Minibinder design against a Bacillales carboxymuconolactone decarboxylase-like protein

The target was a carboxymuconolactone decarboxylase-like domain-containing protein from Bacillales.

Target sequence: MQMRMNHRNVNPELLRTMMGLESFVKGTGLDPVLYELIKIRASQINGCAYCLDMHTRDLRKMGETEQRVFLIPVWREAPCYSPKEKAVLELTEAVTLIADGGVPDDLYSRVREQLSEQEYLAVVMAINTINCWNRIGIANGLFPGCYEKQPE

Starting binder sequence: QPDVTENFMILEAGESKFEEGKYSKKEYIRTLKGVIKSVEELGENNEESHFVLDMSKKALKEVEAL

Modelled complex:
């Protein structure tokens, strides 16, 4: 299996730009567990196997249970997520699927019950960042293990 | 231990300080070597880690040639 494009070799400034977005999100103080939940949910919706493989492993490395990884697609019915985590997951779905209906006023109000204005903007930017990574990875044909050396 | 994003921030700050004359060549080389070691110790095989390593190694090669 081969990548469509190895964008690191074509123009590494793409990665510098993306690391700028990551630096911004880091600087907001966003909870790393919340950020991994955002990244996993967006990656599931967009179908980015490369990103999903990475971030499910990352969440496990943080000490989170398998159930908290497995139940993300059905978070509405899962008791293992806090009200804040559910608000963030709902916003992640809406912003990822932005063309479906935007962020309705009712959703915004419910999210603001859990997030300050500063946290809301941090979460929106975190969602944008992972969606940008998803689009780059899918467009360029990245897949799990694509950067590992071939044994042969 | 700093993660890959924190190492990128260190790398960018070091580059800025060197270009502004706030870091000597020796101080900048120390920063670059520190970032390389730190990211290698994390052992992550992802886009971010590869980029930060490549960027740091390229910068180190360039500054050592001055």
């Amino acid at each position: 299996m081969q990548m469509r494009m190895n964008h690191r070799n074509v123009n590494p400034e793409l990665l510098r730009t993306m690391m700028g977005l990551e630096s911004f999100v880091k600087g907001t103080g966003l909870d790393p567990v919340l950020y991994e939940l955002i990244k996993i949910r967006a990656s599931q919706i967009n179908g980015c196997a490369y990103c999903l493989d990475m971030h499910t492993r990352d969440l496990r490395k943080m000490g989170e249970t398998e159930q908290r990884v497995f139940l993300i697609p059905v978070w509405r019915e899962a008791p293992c997520y806090s009200p804040k985590e559910k608000a963030v997951l709902e916003l992640t779905e809406a912003v990822t699927l932005i063309a479906d209906g935007g962020v309705p006023d009712d959703l915004y109000s419910r999210v603001r019950e859990q997030l300050s204005e500063q946290e809301y903007l941090a979460v929106v930017m975190a969602i944008n960042t992972i969606n940008c990574w998803n689009r780059i990875g899918i467009a360029n044909g990245l897949f799990p293990g694509c950067y590992e050396k071939q044994p042969e | 231990q700093p993660d890959v994003t924190e190492n990128f921030m260190i790398l960018e700050a070091g580059e800025s300080k060197f270009e502004e004359g706030k870091y000597s060549k020796k101080e900048y080389i120390r920063t670059l070597k520190g970032v390389i070691k730190s990211v290698e110790e994390l052992g992550e095989n992802n886009e971010e880690s590869h980029f930060v390593l490549d960027m740091s190694k390229k910068a180190l090669k360039e500054v050592e040639a001055l």

All structures and binding outcomes described here were computed, and none was measured in an experiment.

The first mutant changed binder Tyr28 to Phe. Following this swap, the binder was predicted to bind about as strongly as the starting design, which remained the reference, meaning the best design so far and the basis of each new mutant. Position 28 lay in helix 2, and neither ring made steady contact with the target, so the hydroxyl probably mattered little. Elsewhere, binder Asn46 lost contact with target Met54, and binder Glu47 with target Tyr50, at no evident cost.

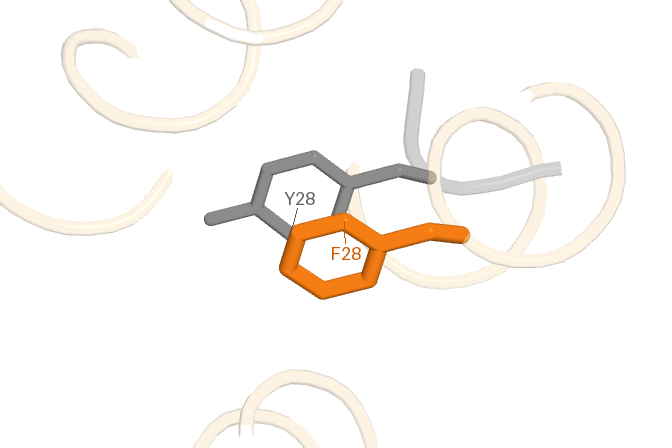
Binder Tyr28 to Phe, with the old side chain gray and the new one orange; target residues, blue in close-ups, were too distant to be drawn here. These views use one predicted model apiece and draw its polar contacts as dashes; the description keeps to bonds found in a majority of the models.

Binder Met9 to Glu was paired with Glu47 to Ser. Predicted affinity fell far below that of the reference. Met9, in helix 1, had rested against target Ser23 and Lys26. Glu47, in helix 3, had sat among target His7, Leu15, Tyr50, Trp133, Leu142 and Tyr147, with hydrogen bonds to His7 and Tyr147. Serine may have been too short for that largely nonpolar pocket, but the mutant could not be placed reliably on the target, and either swap could have been responsible.

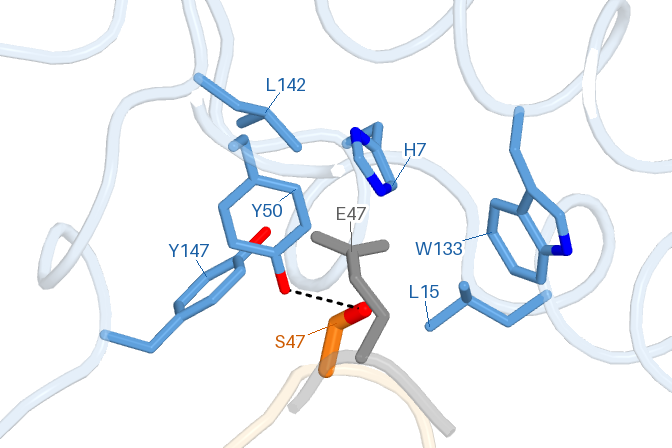
Binder Glu47 to Ser, with target His7, Leu15, Tyr50, Trp133, Leu142 and Tyr147.

Once binder Phe8 to Tyr and Glu15 to Gln were made, both in helix 1, binding was expected to stay about level with the reference. Tyr8 lay against target Met19 just as Phe8 had. The neutral Gln15 gave up a salt bridge to target Arg16, and binder Phe51 lost touch with target Pro12. That bridge appeared dispensable, unless the tyrosine made up for it. Neither swap was kept.

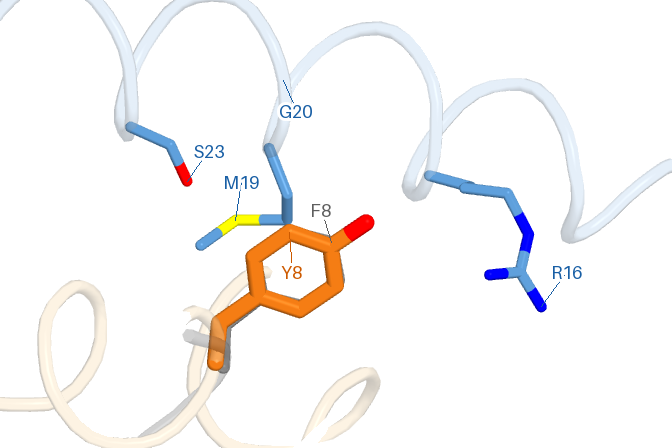
Binder Phe8 to Tyr, with target Arg16, Met19, Gly20 and Ser23.

Following binder Glu12 to Asp and Phe51 to Leu, the design was predicted to bind more weakly than the reference. Glu12, in helix 1, had formed a salt bridge with target Arg16, while Phe51, in helix 3, had covered target Pro12, Leu15, Arg16 and Met19. Both swaps preserved the general chemistry in a smaller side chain, which suggested that reach mattered at one or both sites. The modelled complex was too uncertain to show which contacts survived.

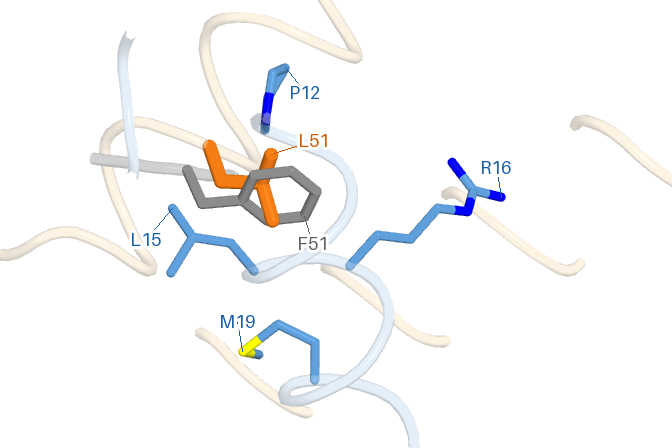
Binder Phe51 to Leu, with target Pro12, Leu15, Arg16 and Met19.

The next mutant combined binder Thr5 to Leu with Glu47 to Lys. Its computed affinity was greatly diminished versus the reference, and no dependable binding arrangement emerged. Thr5, in helix 1, had touched target Glu22 and Lys26, a polar setting that might suit leucine poorly. Lysine reversed the charge at position 47 and may have been unwelcome in the pocket by target His7 and Tyr147. The two effects could not be separated.

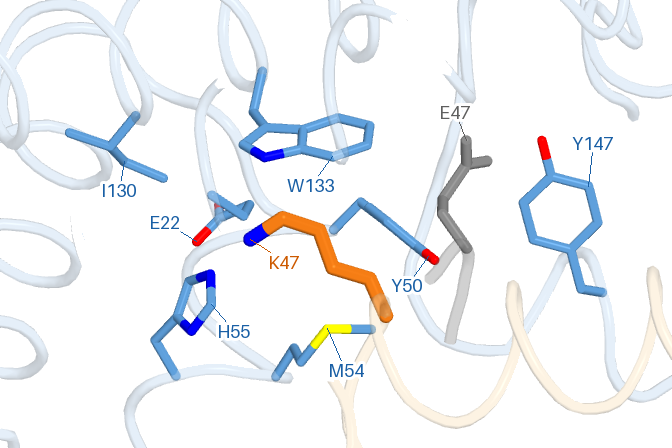
Binder Glu47 to Lys, with target residues including Tyr50, Met54, Trp133 and Tyr147.

Once binder Phe8 to Tyr and Met55 to Glu were introduced, binding was expected to increase relative to the reference. Tyr8 kept the contact with target Met19. In helix 3, Met55 had simply leaned on target Arg16, whereas Glu55 formed a salt bridge with it. Binder Glu47 meanwhile lost contact with target Leu15. The new charge pair was a plausible source of the gain, though this mutant alone did not isolate it. Both swaps were carried forward in the new reference.

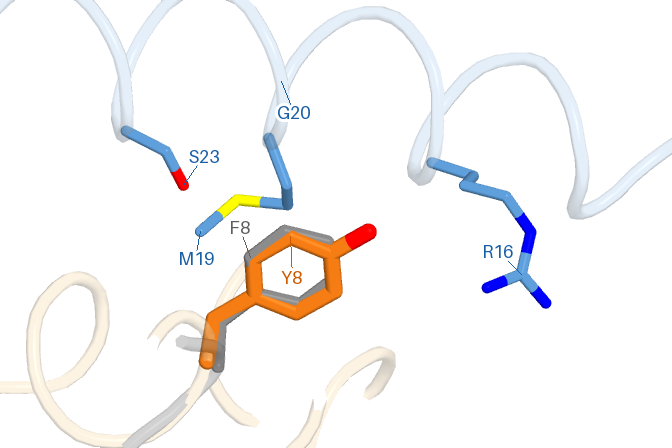
Binder Phe8 to Tyr, shown beside target Arg16, Met19, Gly20 and Ser23.

Following binder Tyr8 to Val, the design was predicted to bind far more weakly than the new reference. Both phenylalanine and tyrosine had reached target Met19 from this position, and methionine generally packs well against aromatic rings. Valine is shorter and less favorable in a helix, and either property could have hurt, although the mutant's position on the target was too uncertain to tell.

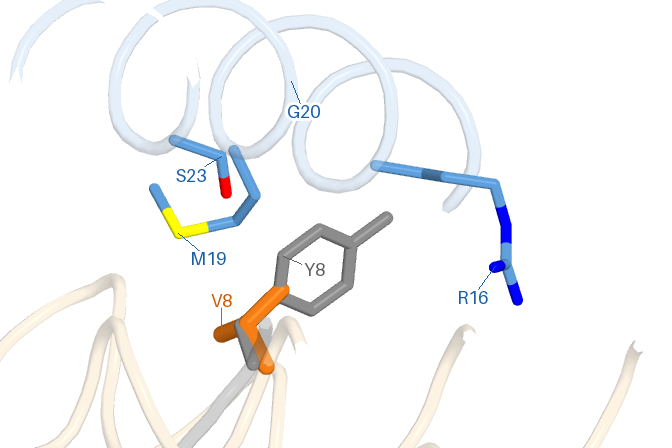
Binder Tyr8 to Val, with target Arg16, Met19, Gly20 and Ser23.

Binder Glu12 to Arg came together with Phe51 to Leu. Predicted affinity dropped steeply from the reference. Glu12 had no steady target contact in this reference, and Arg12 made none either. Leu51 still met target Leu15, Arg16 and Met19 but no longer reached Pro12. Binder Asn45, in a loop, lost its hold on target Tyr147, and binder Glu47 traded packing against target His7 for contact with Leu15 and a salt bridge to Arg8. Reduced coverage at position 51 or added positive charge near target Arg16 could each have contributed.

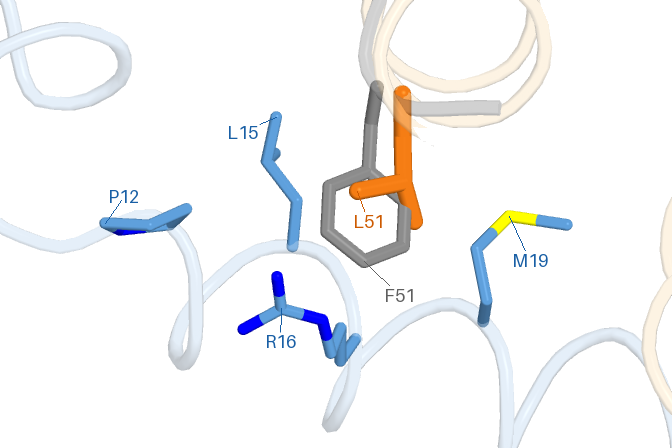
Binder Phe51 to Leu, shown beside target Pro12, Leu15, Arg16 and Met19.

Once binder Glu47 to Phe was made on its own, binding was expected to decrease sharply relative to the reference. Glu47 had hydrogen bonded to target His7 and Tyr147 and touched Leu142. Phe47 lost those bonds but contacted all three residues, along with target Leu15, Tyr50 and Trp133, and made a backbone hydrogen bond to Tyr50. The wider contact did not explain the loss. One possibility was that a rigid, bulky ring fitted the pocket awkwardly.

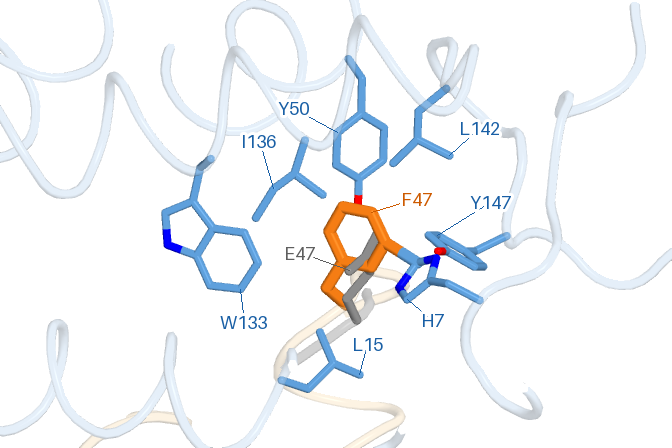
Binder Glu47 to Phe, with target His7, Leu15, Tyr50, Trp133, Ile136, Leu142 and Tyr147.

Following binder Met9 to Trp and Asn45 to Ile, modelled binding was much weaker than for the reference. Trp9 retained contact with target Ser23 and Lys26 and added a hydrogen bond to Ser23. Asn45 had packed against target Tyr147 and hydrogen bonded to its backbone, whereas Ile45, whose side chain cannot form such a bond, touched target Glu148 instead. Packing also lapsed between binder Thr5 and target Glu22, and between binder Glu47 and target His7. The lost loop bond and the bulk of tryptophan were both possible causes.

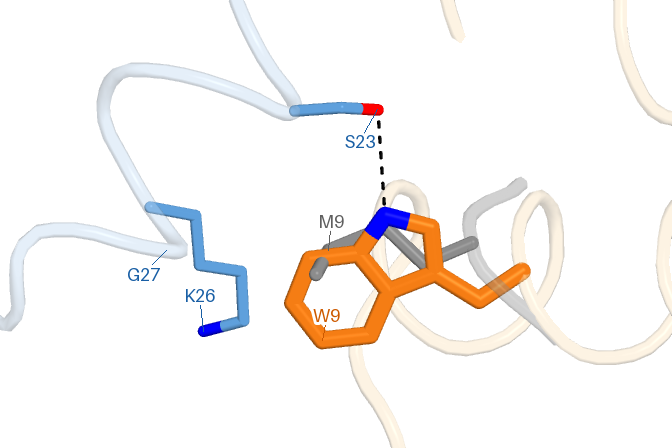
Binder Met9 to Trp, with target Ser23, Lys26 and Gly27.

Another mutant joined binder Glu48 to Asp with Glu55 to Arg, both in helix 3. Its predicted affinity was far below the reference, with no trustworthy model of the complex. Glu48 had lain against target Met19 and Trp133, which the shorter aspartate might have struggled to reach. Arg55 replaced the salt bridge partner of target Arg16 with a like charge, so repulsion was another reasonable explanation.

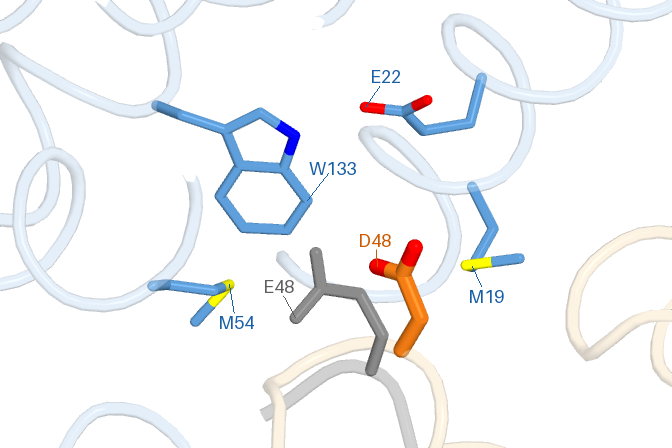
Binder Glu48 to Asp, with target Met19, Glu22, Met54 and Trp133.

Once binder Asp3 to Leu and Met9 to Val were combined, binding was expected to decrease greatly relative to the reference. Asp3, in the loop before helix 1, had formed a salt bridge with target Lys26, and Met9 had packed against that lysine and target Ser23. Removing the charge and shortening the nonpolar side chain may have loosened this patch in two ways, but the new contacts could not be established with confidence.

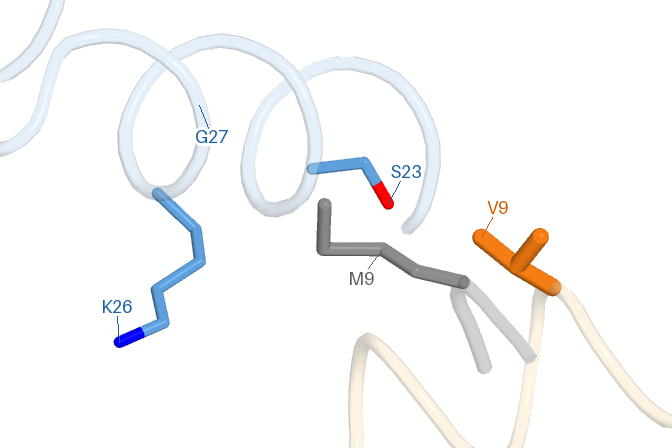
Binder Met9 to Val, with target Ser23, Lys26 and Gly27.

Following binder Tyr8 to Ile and Glu48 to Trp, the design was predicted to bind far more weakly than the reference, and its placement was unreliable. Both original residues had touched target Met19, and Glu48 had also met target Trp133. Isoleucine, like valine earlier, put a branched aliphatic group in place of the ring, while tryptophan may have crowded position 48. Neither could be blamed alone.

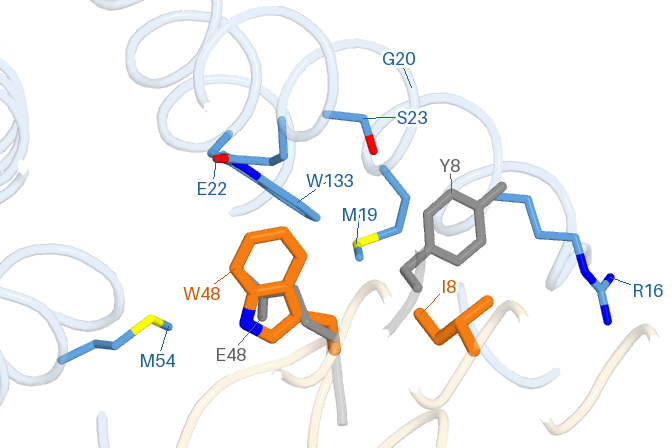
Binder Glu48 to Trp and Tyr8 to Ile, with target residues including Arg16, Met19, Glu22 and Trp133.

Binder Glu47 to Met was tried alone. Predicted affinity improved over the reference. Met47 gave up the hydrogen bonds to target His7 and Tyr147 but still packed against both and against Leu142. It added contacts with target Trp133 and Ile136 and a backbone hydrogen bond to Tyr50. Binder His50 also gained packing against target His7, although binder Glu44 came near the like charge of target Asp58. Since phenylalanine had fared badly, the pocket seemed to favor a flexible, unbranched nonpolar chain of roughly glutamate's length. This mutant became the reference.

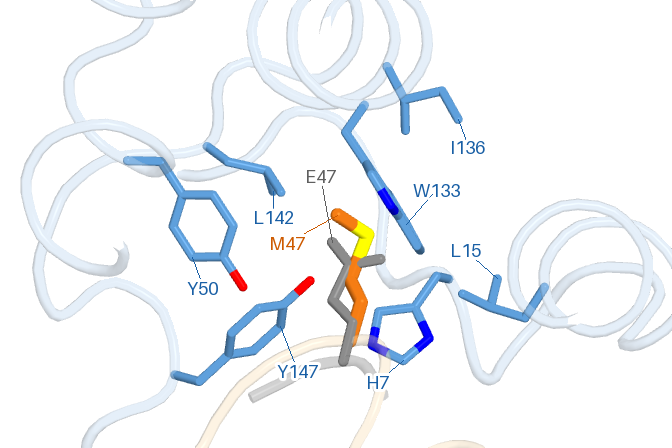
Binder Glu47 to Met, with target His7, Leu15, Tyr50, Trp133, Ile136, Leu142 and Tyr147.

Once binder Thr5 to Asn and His50 to Glu were added, binding was expected to fall far below this reference. Asn5 touched target Glu22 and Lys26 as threonine had. His50, in helix 3, had hydrogen bonded to target His7 and packed against His7, Arg8 and Tyr147. Glu50 kept the latter two contacts and gained a salt bridge to Arg8, but lost His7. Binder Asn45 also parted from target Tyr147, and binder Met47 from target Ile136. The new bridge may not have repaid these losses, though a cost from Asn5 could not be excluded.

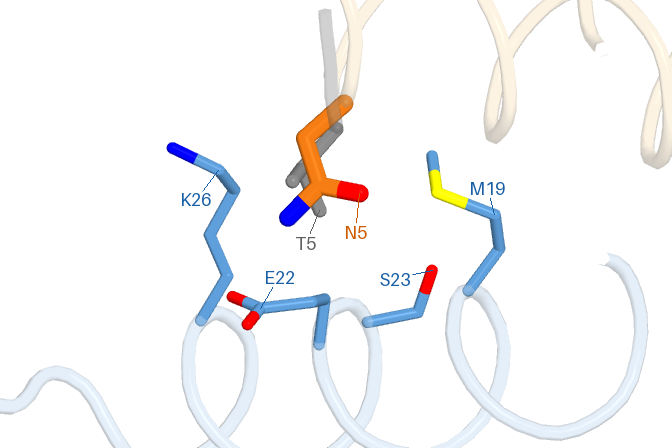
Binder Thr5 to Asn, with target Met19, Glu22, Ser23 and Lys26.

Following binder Glu48 to Leu, the design was predicted to bind much more weakly than the reference. Leucine kept the packing against target Met19 and Trp133 and removed a negative charge close to target Glu22, so the local contacts did not account for the result. The cost may have been indirect, since binder Met47 exchanged target Ile136 for Leu15, and binder His50 stopped packing against target His7.

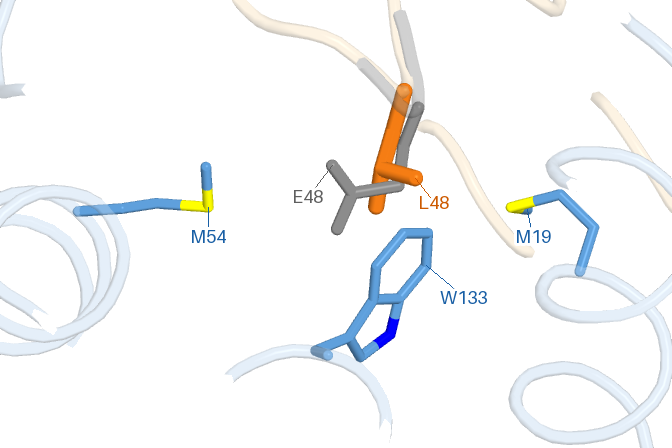
Binder Glu48 to Leu, with target Met19, Met54 and Trp133.

Binder Phe51 to Ile was paired with Glu55 to Lys. Computed affinity was greatly diminished versus the reference, and the bound arrangement was left in doubt. Isoleucine removed the ring that had spanned target Pro12, Leu15, Arg16 and Met19, while lysine put a positive charge where glutamate had paired with Arg16. The result echoed earlier mutants that shrank position 51 or made position 55 positive, but each of those had also carried a second swap.

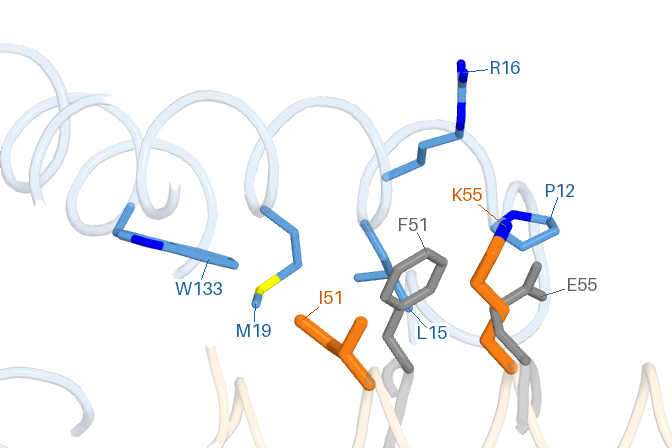
Binder Phe51 to Ile and Glu55 to Lys, with target Pro12, Leu15, Arg16, Met19 and Trp133.

Once binder Tyr8 to Phe restored the original residue, binding was expected to stay about level with the reference, and Tyr8 was retained. Phe8 kept the contact with target Met19 and also touched Arg16. The hydroxyl therefore seemed unimportant, which pointed to Glu55 as the likely source of the earlier gain from Phe8 to Tyr with Met55 to Glu.

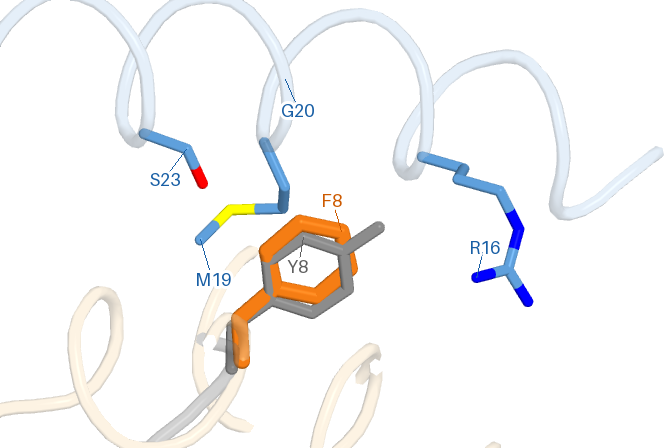
Binder Tyr8 to Phe, with target Arg16, Met19, Gly20 and Ser23.

The best design overall carried Phe8 to Tyr, Glu47 to Met and Met55 to Glu. It was predicted to bind far more strongly than the starting binder, and its interface was modelled with confidence.

Final binder sequence: QPDVTENYMILEAGESKFEEGKYSKKEYIRTLKGVIKSVEELGENNMESHFVLDESKKALKEVEAL

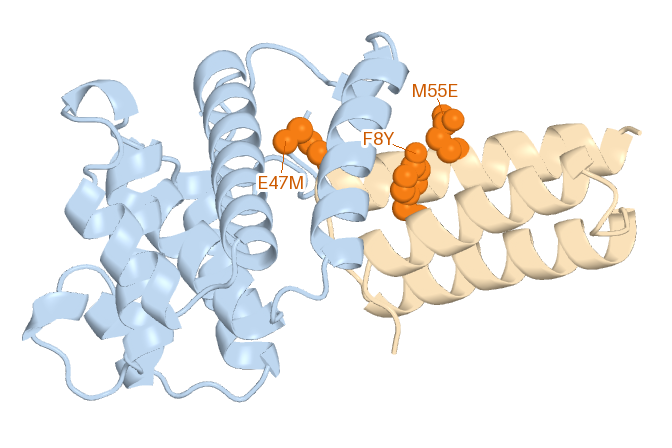
The whole final complex, with the target pale blue, the binder pale orange and the side chains that differed from the start as orange spheres.

The predictions favored an interface carried by binder helices 1 and 3. In helix 3, they preferred a flexible, nonpolar methionine at position 47, in the pocket of target His7, Trp133, Ile136, Leu142 and Tyr147. They also favored glutamate at 55, opposite target Arg16, and glutamate at 48, against target Met19 and Trp133. In helix 1, position 8 called for an aromatic ring on target Met19, with phenylalanine and tyrosine serving about equally. Paired swaps gave less direct support for keeping binder Phe51 over target Pro12, Leu15, Arg16 and Met19, binder His50 and Asn45 by target His7 and Tyr147, and binder Asp3, Thr5 and Met9 around target Lys26. In the final model, binder Glu12 and Asp54 supplied further acidic partners for target Arg16 and Arg8, respectively.

The predictions disfavored valine at binder position 8, phenylalanine at 47 and leucine at 48, each tested alone. With less certainty, they argued against positive charge at 12, 47 or 55 and against smaller aliphatic side chains at 9 or 51. Adding contacts or removing an apparent charge clash was not in itself enough to improve predicted binding.